The target was tungsten formylmethanofuran dehydrogenase from Bacillaceae, possibly a single domain of it.

Target sequence: MRAFIVVNDDLCKGCEICVATCPTDTLSIAKEPNKKGYYPAIQHAPDQCTGCRQCALMCPEVAIKVIVEK

Starting antibody Fv, numbered sequentially along each chain: VH: QVQLVQSGAEVKKPGSSVKVSCKASGGNFSLYRISWVRQAPGQGLEWMGGILFLFGMANYAQKFQGRVTITADESTSTAYMELSSLRSEDTAVYYCARFPRHGYYPPGHDEYYKGIWGQGTTVTVSS VL: QSALTQPASVSASPGQSITISCTGTSSDVGRLYYVSWYQQHPGKAPKLLIFDDDERPSGVSHRFSGSKSGNTASLTISGLQAEDEADYYCASPAGDGPAVFGTGTKVTVL

Folding the sequences together gives this model.
């Protein structure tokens, strides 16, 4: 099983809640801002993603989709 | 200066429970996890679980699932670890810790790169 | 049942350099990711020496360096001093949490 996330760059406002929420520390912050000047979340270590979906559940902007592959 | 200060040593009987506190000071801890790590005498370090102060979200190592409960009080910046059904092999020093985060963070996030440990709490389980 | 294997002990004389290895397994469970190294003196809490494979926190001596190649991480202590006598642990994120610890290495300064 392989899991990873996709962040909607245009919706993310850089609150960092998802970074803090990830139990295996797979999320970080982009080096460049989005069009609105926020530094969105990125997944720097997708291989450690468990597919737990906590980041997506807690995102106030609903900017995160969790993908789980067989 | 960020510090983690733990409650004092405990002597417990088999079958009882122990609750150790870990008070964080020197910053805002809403977006930080506090982990619990134990070390039996002469043994290595063993991660037990952790909690994110925001929302009180806990996660546990499978070995401890069902016996450990980790909670947090955001208003006092204090995390708690309770271990139930104590056995003699639970005799150990119990640490709370904030681990460094990995990956890139913009300037102003220096606290994310720090590893901070409490002083440890000795729990002795004997009849 | 640590997924990360370290040598049990390493010794050298003052002024020499030592290297401590930390080897994960080849399985998905034992794969090394970002590696941290901790120093622990007897009766004390661990202290962070290295994070993200090779980064030193502020206040950590340049005598400590980290590296990683494949599924093996290394901590090198150069210019060994008496105060370096301690236990050393590697750590890496794992599937159920932020850290699985290595088996530990006791460093003795002769």
């Amino acid at each position: 099983m392989r899991a990873f996330i996709v962040v909607n760059d245009d919706l993310c406002k850089g609150c960092e809640i998802c970074v803090a929420t990830c139990p295996t520390d797979t999320l970080s912050i982009a080096k460049e801002p989005n069009k609105k000047g926020y530094y969105p979340a990125i997944q720097h270590a997708p291989d450690q993603c468990t597919g737990c979906r906590q980041c997506a559940l807690m995102c106030p902007e609903v900017a995160i989709k969790v993908i789980v592959e067989k | 200066q960020v510090q983690l200060v733990q409650s004092g040593a405990e002597v417990k009987k088999p079958g009882s429970s122990v609750k150790v506190s870990c008070k964080a000071s020197g910053g805002n801890f809403s977006l930080y996890r506090i982990s619990w790590v134990r070390q039996a005498p002469g043994q290595g370090l063993e991660w037990m679980g952790g909690i994110l102060f925001l929302f009180g979200m806990a996660n546990y190592a499978q070995k401890f699932q069902g016996r450990v409960t980790i909670t947090a009080d955001e208003s006092t910046s204090t995390a708690y670890m309770e271990l139930s059904s104590l056995r003699s092999e639970d005799t150990a020093v119990y640490y709370c810790a904030r681990f460094p985060r990995h990956g890139y963070y913009p300037p102003g996030h220096d606290e994310y790169y720090k590893g901070i440990w409490g002083q440890g709490t000795t729990v002795t389980v004997s009849s | 049942q640590s997924a990360l294997t370290q040598p049990a002990s390493v010794s050298a004389s003052p002024g020499q350099s030592i290297t401590i290895s930390c080897t994960g397994t080849s399985s998905d469970v034992g794969r090394l990711y970002y590696v941290s190294w901790y120093q622990q003196h007897p009766g004390k809490a661990p202290k962070l020496l290295i994070f993200d494979d090779d980064e030193r926190p502020s206040g950590v001596s340049h005598r400590f360096s980290g590296s990683k190649s494949g599924n093996t991480a290394s901590l090198t202590i150069s210019g060994l001093q008496a105060e370096d006598e301690a236990d050393y642990y590697c750590a890496s994120p794992a599937g159920d949490g932020p850290a699985v610890f290595g088996t530990g290495t006791k460093v003795t300064v002769l």

All structures and binding effects described here were computed, and none was measured.

VL R31→D + VL G95→S + VL G97→T ranked worse than the starting antibody, the initial reference. VL R31 in CDR-L1 had formed a salt bridge with target D47, so an aspartate there plausibly turned attraction into repulsion. The two CDR-L3 glycines had only grazed the target around T24. No reliable pose emerged, and the three effects could not be separated.

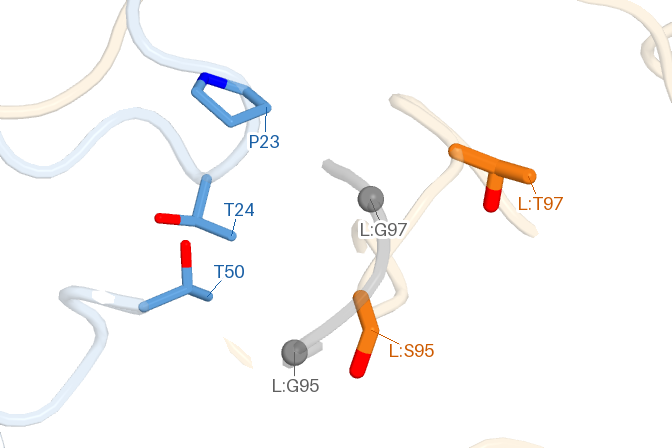
VL G95→S and VL G97→T near target P23, T24 and T50, with old side chains in gray, new ones in orange and target residues in blue. Throughout, dashed lines are the polar contacts of just the one model drawn; some don't hold up in repeat predictions, and the text doesn't count them.

With VH P106→F + VL G95→L + VL G97→I, predicted affinity decreased sharply. VH P106 in CDR-H3 had rested against target I29. Phenylalanine is also hydrophobic, but it is much larger and lacks proline's hold on the backbone, while both VL mutations added bulk to CDR-L3. Crowding or altered loop shapes may have been responsible, although the complex could not be modelled with confidence.

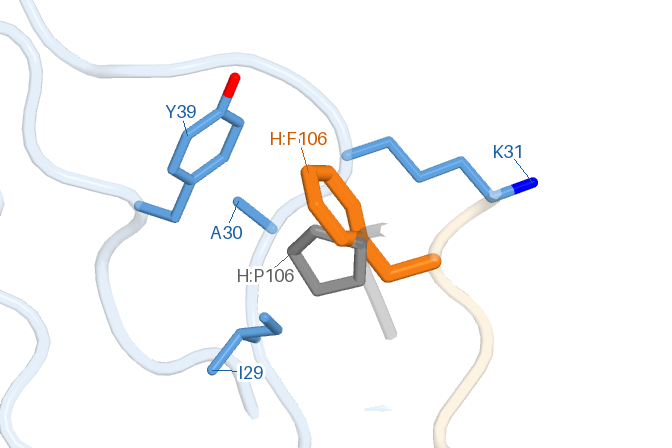
VH P106→F beside target I29, A30, K31 and Y39.

VH L52→Y, on its own, underperformed by a wide margin in silico. This CDR-H2 leucine had lain against A20 and T21 on a target helix. The variant had no dependable pose, but the loss suggested that a long, rigid ring with a polar tip fitted poorly where a compact aliphatic group had sat.

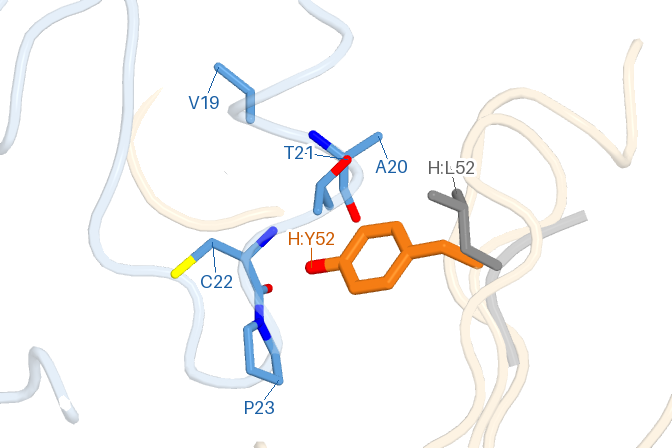
VH L52→Y, laid onto the reference pose, with target V19, A20, T21, C22 and P23.

VH L52→M + VH Y112→V + VL P98→I ranked far worse, and its placement on the target was uncertain. Methionine kept VH 52 hydrophobic but gave up leucine's branched shape. Valine at VH 112 in CDR-H3 could not reproduce the tyrosine's hydrogen bond to target E16, and VL P98, which had just brushed target P23, may have helped shape CDR-L3.

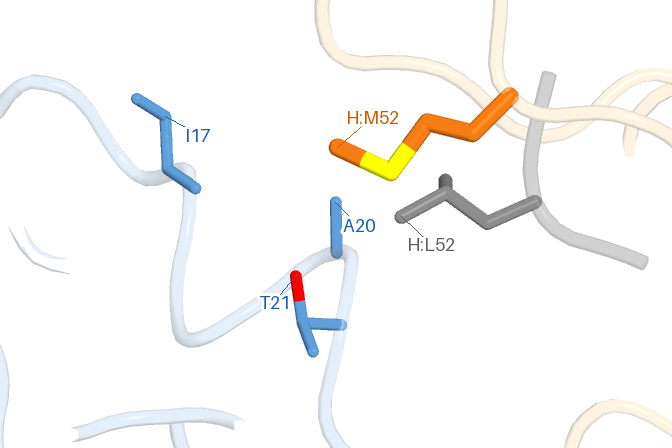
VH L52→M next to target I17, A20 and T21.

For VH L31→W + VH G56→S + VL G95→L, predicted affinity was higher, and the design became the reference. At VH 31 in CDR-H1, tryptophan covered target I17 and A20 as leucine had, with a broader nonpolar face. VH S56 made no lasting contact, and VL L95 only skimmed target T24, D47, Q48 and T50. VH F55 gained packing on target T21, while VH R33 and VH Y104 lost hydrogen bonds to target A20 and S28, respectively. The indole was a plausible contributor, but this design did not isolate it.

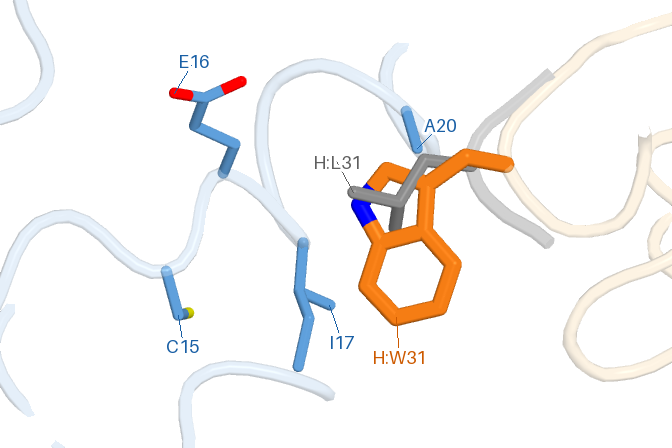
VH L31→W with target C15, E16, I17 and A20.

VH P100→V + VH P106→F + VL P98→T had much lower predicted affinity than the new reference. Of the three prolines, only VH P106 had packed firmly, against target I29; VH P100 and VL P98 had lightly touched target D25 and P23, respectively. No credible pose was found. Removing so much backbone restraint may have loosened both CDR3 loops.

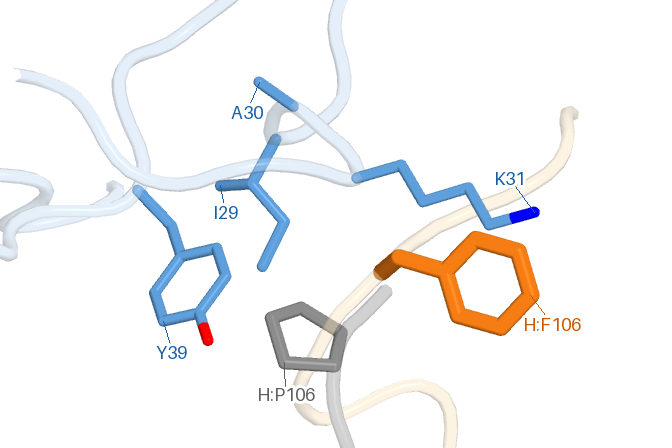
VH P106→F among target I29, A30, K31 and Y39.

VH R33→W outperformed the reference in silico and replaced it. The CDR-H1 arginine had hydrogen-bonded to the backbone of target T21 and leaned on P23. Tryptophan bonded instead to the backbone of target A20 and spread over T21, C22 and P23, although VH L52 and VH F55 lost their packing on target T21. An indole can donate a hydrogen bond while burying a flat surface, which probably suited this uncharged junction of helix and loop.

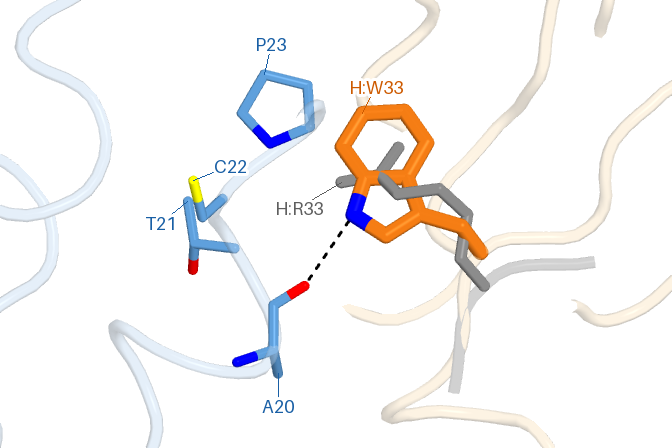
VH R33→W against target A20, T21, C22 and P23.

Predicted affinity decreased steeply with VH W33→S + VL P93→K + VL G97→S. Serine at VH 33 kept neither the indole's hydrogen bond nor its packing, and VL S97 made no sustained contact. VL K93 in CDR-L3 reached target T24 and D25, and VH W31 gained hydrogen bonds to the backbone of target C15 and E16. These additions apparently could not offset the losses, of which the VH 33 ring was the most conspicuous.

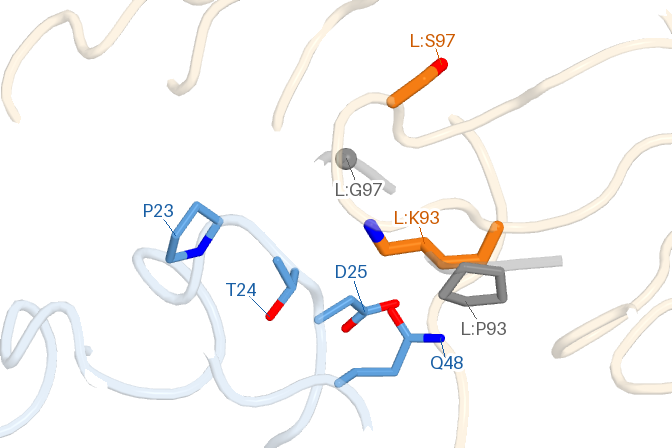
VL P93→K and VL G97→S near target P23, T24, D25 and Q48.

VH Y113→H + VL Y34→V + VL A94→G ranked better and was carried forward as the reference. VL Y34 in CDR-L1 had hydrogen-bonded to target H44 and packed on H44 and A45; the valine gave these up and bonded through its backbone to target Q48. VH 113 had no persistent contact in either form, and VL 94 remained peripheral. VH W33 added a hydrogen bond to the backbone of target T21 but left C22. Smaller side chains may have let the antibody settle differently, though the contacts did not clearly explain the gain.

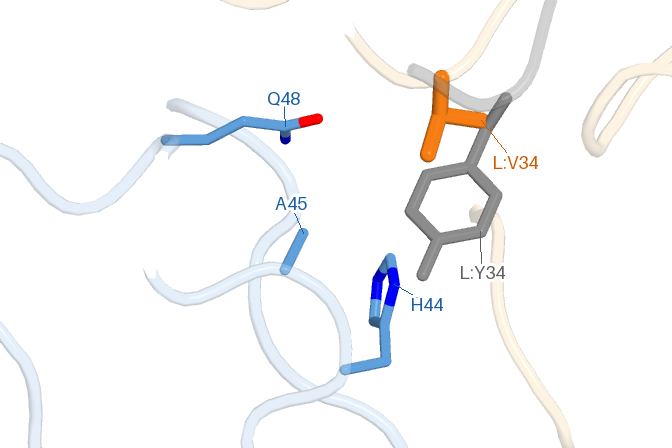
VL Y34→V beside target H44, A45 and Q48.

The single reversion VH W31→L lowered predicted affinity greatly. In the reference, the tryptophan spanned target C15, E16, I17 and A20, whereas leucine reached only A20. Nearby, VH W33 lost both its hydrogen bond to target T21 and its packing there. This isolated the value of the large ring at VH 31, which seemed to cover the helix while also supporting its neighbour's position.

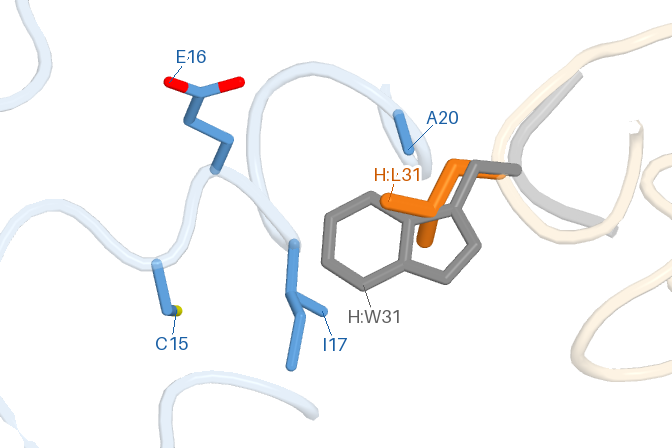
VH W31→L with target C15, E16, I17 and A20.

VH R101→L + VH Y105→K + VL Y33→R underperformed heavily in silico. VH Y105 in CDR-H3 had packed on target V19, S28 and I29 and hydrogen-bonded to the backbone of L27. Lysine exchanged all this for a salt bridge with target D25, which VH L101 also contacted, and VL R33 bonded to the backbone of target D47. Meanwhile, VH Y104 lost its backbone pairing with target I29, VH H109 its packing on target E16, and VH Y112 its bond to that glutamate. The new charge pairing seemed a poor substitute for a well-seated CDR-H3.

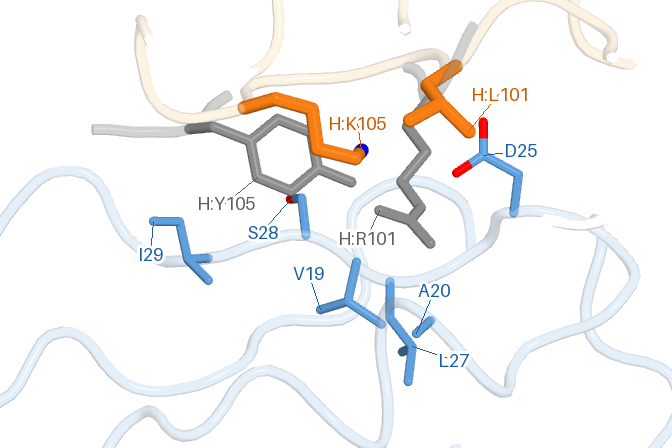
VH Y105→K and VH R101→L near target V19, A20, D25, L27, S28 and I29.

Predicted affinity was far lower for VH W33→R. Arginine retained the hydrogen bond to the backbone of target T21 and the contact with P23, but lost the bond to A20 and the packing on T21. Together with the earlier mutation in the opposite direction, this implied that the site rewarded a broad ring as well as a hydrogen-bond donor.

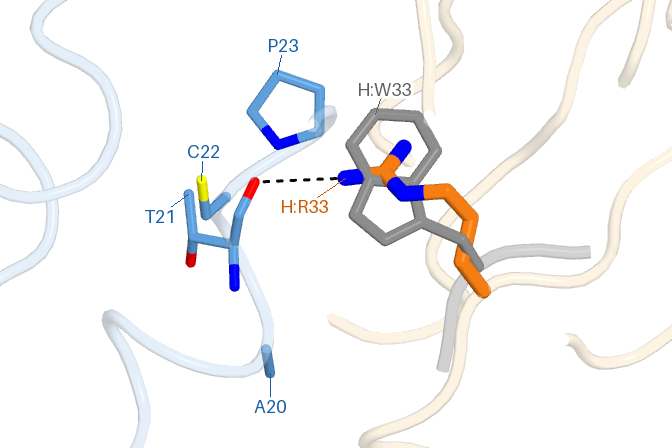
VH W33→R against target A20, T21, C22 and P23.

VH L52→D + VH Y105→F + VH Y112→F ranked much worse. The antibody adopted a different pose, with both phenylalanines on target F4 and the aspartate only grazing target N8. The mutations had put a charge where leucine met target A20 and removed the hydroxyls from tyrosines that had bonded to target L27 and E16. Any of these could have destabilized the original arrangement.

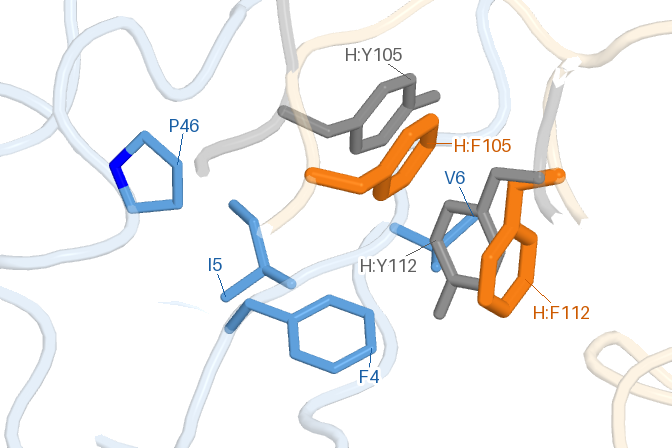
VH Y105→F and VH Y112→F, with the old binder laid onto the new pose, near target F4, I5, V6 and P46.

VH L52→S + VH G103→V + VH H109→S caused a large decrease in predicted affinity and left the pose unresolved. Serine offered little to replace leucine's packing on target A20, and was probably too short at VH 109 to engage target E16 as histidine had. VH G103 had sat at the margin of target S28 and H44, where a branched side chain might have crowded the site or strained CDR-H3.

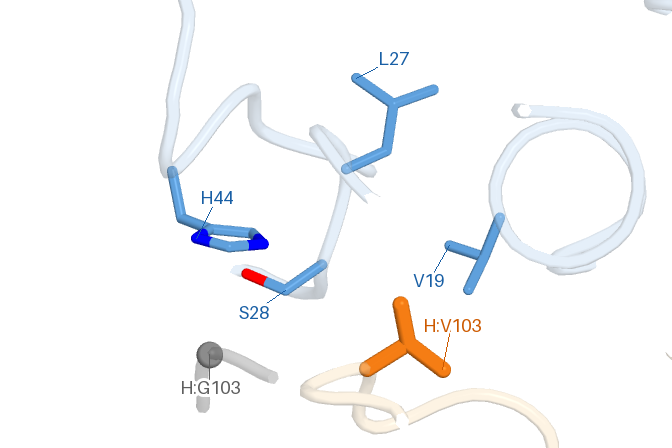
VH G103→V, laid onto the reference pose, with target V19, L27, S28 and H44.

VL Y33→F + VL V34→A + VL G97→D underperformed in silico. Phenylalanine preserved the packing on target D47 and Q48, but VL A34 lost the backbone hydrogen bond to target Q48. Because alanine has the same backbone groups as valine, the loss suggested a shift in CDR-L1. VL D97 made no stable contact and added negative charge opposite an already acidic surface.

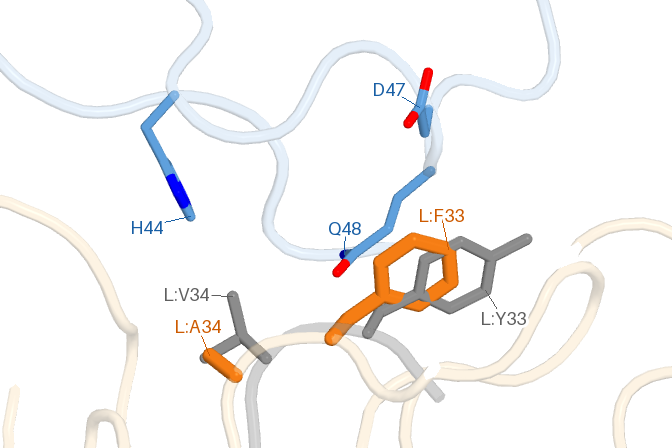
VL Y33→F and VL V34→A beside target H44, D47 and Q48.

For VH W33→I + VH M57→T + VH Y104→F, predicted affinity was much lower, and no trustworthy pose was obtained. Isoleucine could not supply the indole's hydrogen bonding to target A20 and T21, and threonine lacked the reach of the CDR-H2 methionine that had touched target T21 and Q54. VH Y104→F looked milder, since it kept the ring that had rested on target A30 and K31.

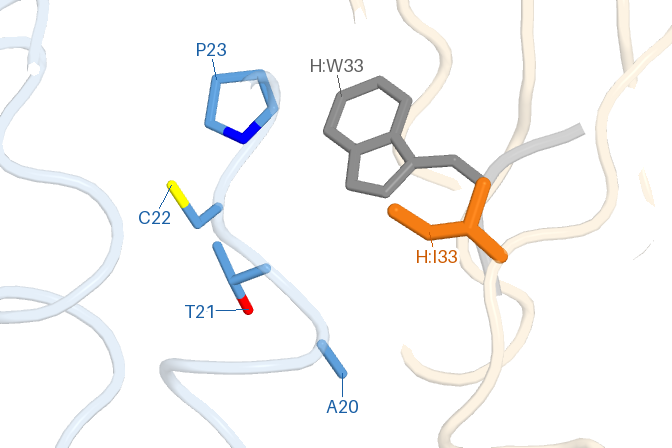
VH W33→I near target A20, T21, C22 and P23.

VH F55→Y + VH N59→G + VH Y112→L ranked far below the reference. VH Y55 in CDR-H2 still packed on target I17 and M58, and VH G59 gave up only a slight touch on target P23. VH L112, however, no longer engaged target E16, and VH H109 let go of it too, while VH W33 lost packing on target T21. Release of the glutamate was a likely cause, though not an isolated one.

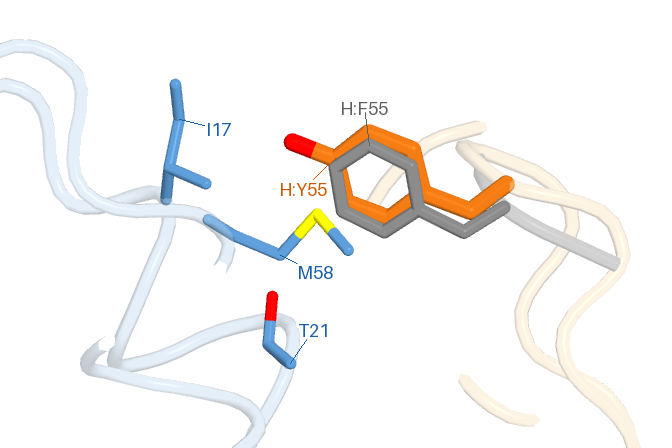
VH F55→Y with target I17, T21 and M58.

VH W31→F + VH W33→R + VH H109→Y strongly underperformed in silico. VH F31 covered target E16, I17 and A20 but missed C15, and VH R33 kept only the hydrogen bond to the backbone of target T21. VH Y109 held on to target E16 and added packing on I29, while VH Y105 lost its bond to target L27. Since VH W33→R had been very costly alone, the other two mutations could not be judged individually.

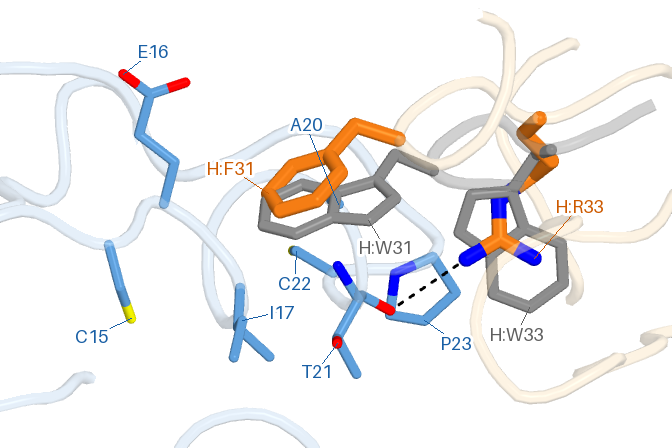
VH W31→F and VH W33→R along target C15, E16, I17, A20, T21, C22 and P23.

The best design overall carried VH L31→W + VH R33→W + VH G56→S + VH Y113→H + VL Y34→V + VL A94→G + VL G95→L. It ranked far better than the starting antibody, and its interface was predicted with confidence.

Final sequence: VH: QVQLVQSGAEVKKPGSSVKVSCKASGGNFSWYWISWVRQAPGQGLEWMGGILFLFSMANYAQKFQGRVTITADESTSTAYMELSSLRSEDTAVYYCARFPRHGYYPPGHDEYHKGIWGQGTTVTVSS VL: QSALTQPASVSASPGQSITISCTGTSSDVGRLYVVSWYQQHPGKAPKLLIFDDDERPSGVSHRFSGSKSGNTASLTISGLQAEDEADYYCASPGLDGPAVFGTGTKVTVL

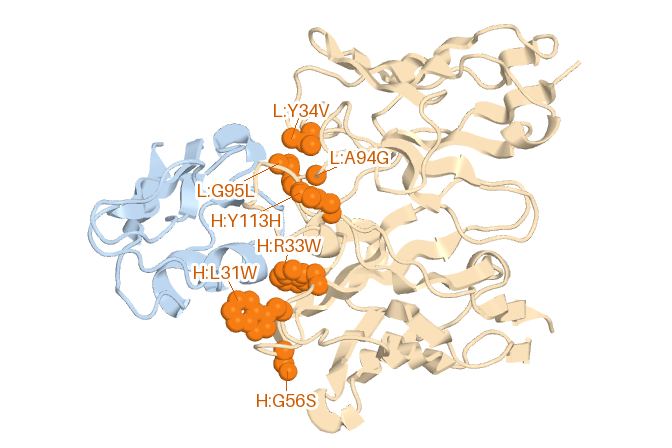
The whole final complex, with the target in pale blue, the binder in pale orange and side chains that differ from the start as orange spheres.

The predictions favored, above all, tryptophans at VH 31 and VH 33, the first covering target C15, E16, I17 and A20, and the second combining packing on target T21 and P23 with hydrogen bonds to the backbone of A20 and T21. Leucine remained the preferred residue at VH 52, against target A20, with hydrophobic VH F55 and VH M57 alongside. Single mutations supported the choices at VH 31, 33 and 52; the rest depended on combinations and were less certain.

In CDR-H3, the favored designs kept VH Y104, Y105 and P106 along the target strand around I29, and the hydrogen-bonding side chains of VH H109 and Y112 on target E16. In VL, they kept positive R31 opposite target D47, an aromatic ring at position 33 and, in the best design, valine at 34 beside target Q48. The predictions argued against shrinking either tryptophan, replacing VH L52, abandoning target E16, or trading aromatic packing for a salt bridge. Designs that replaced CDR3 prolines or VL G97, or added acidic residues, also consistently ranked worse.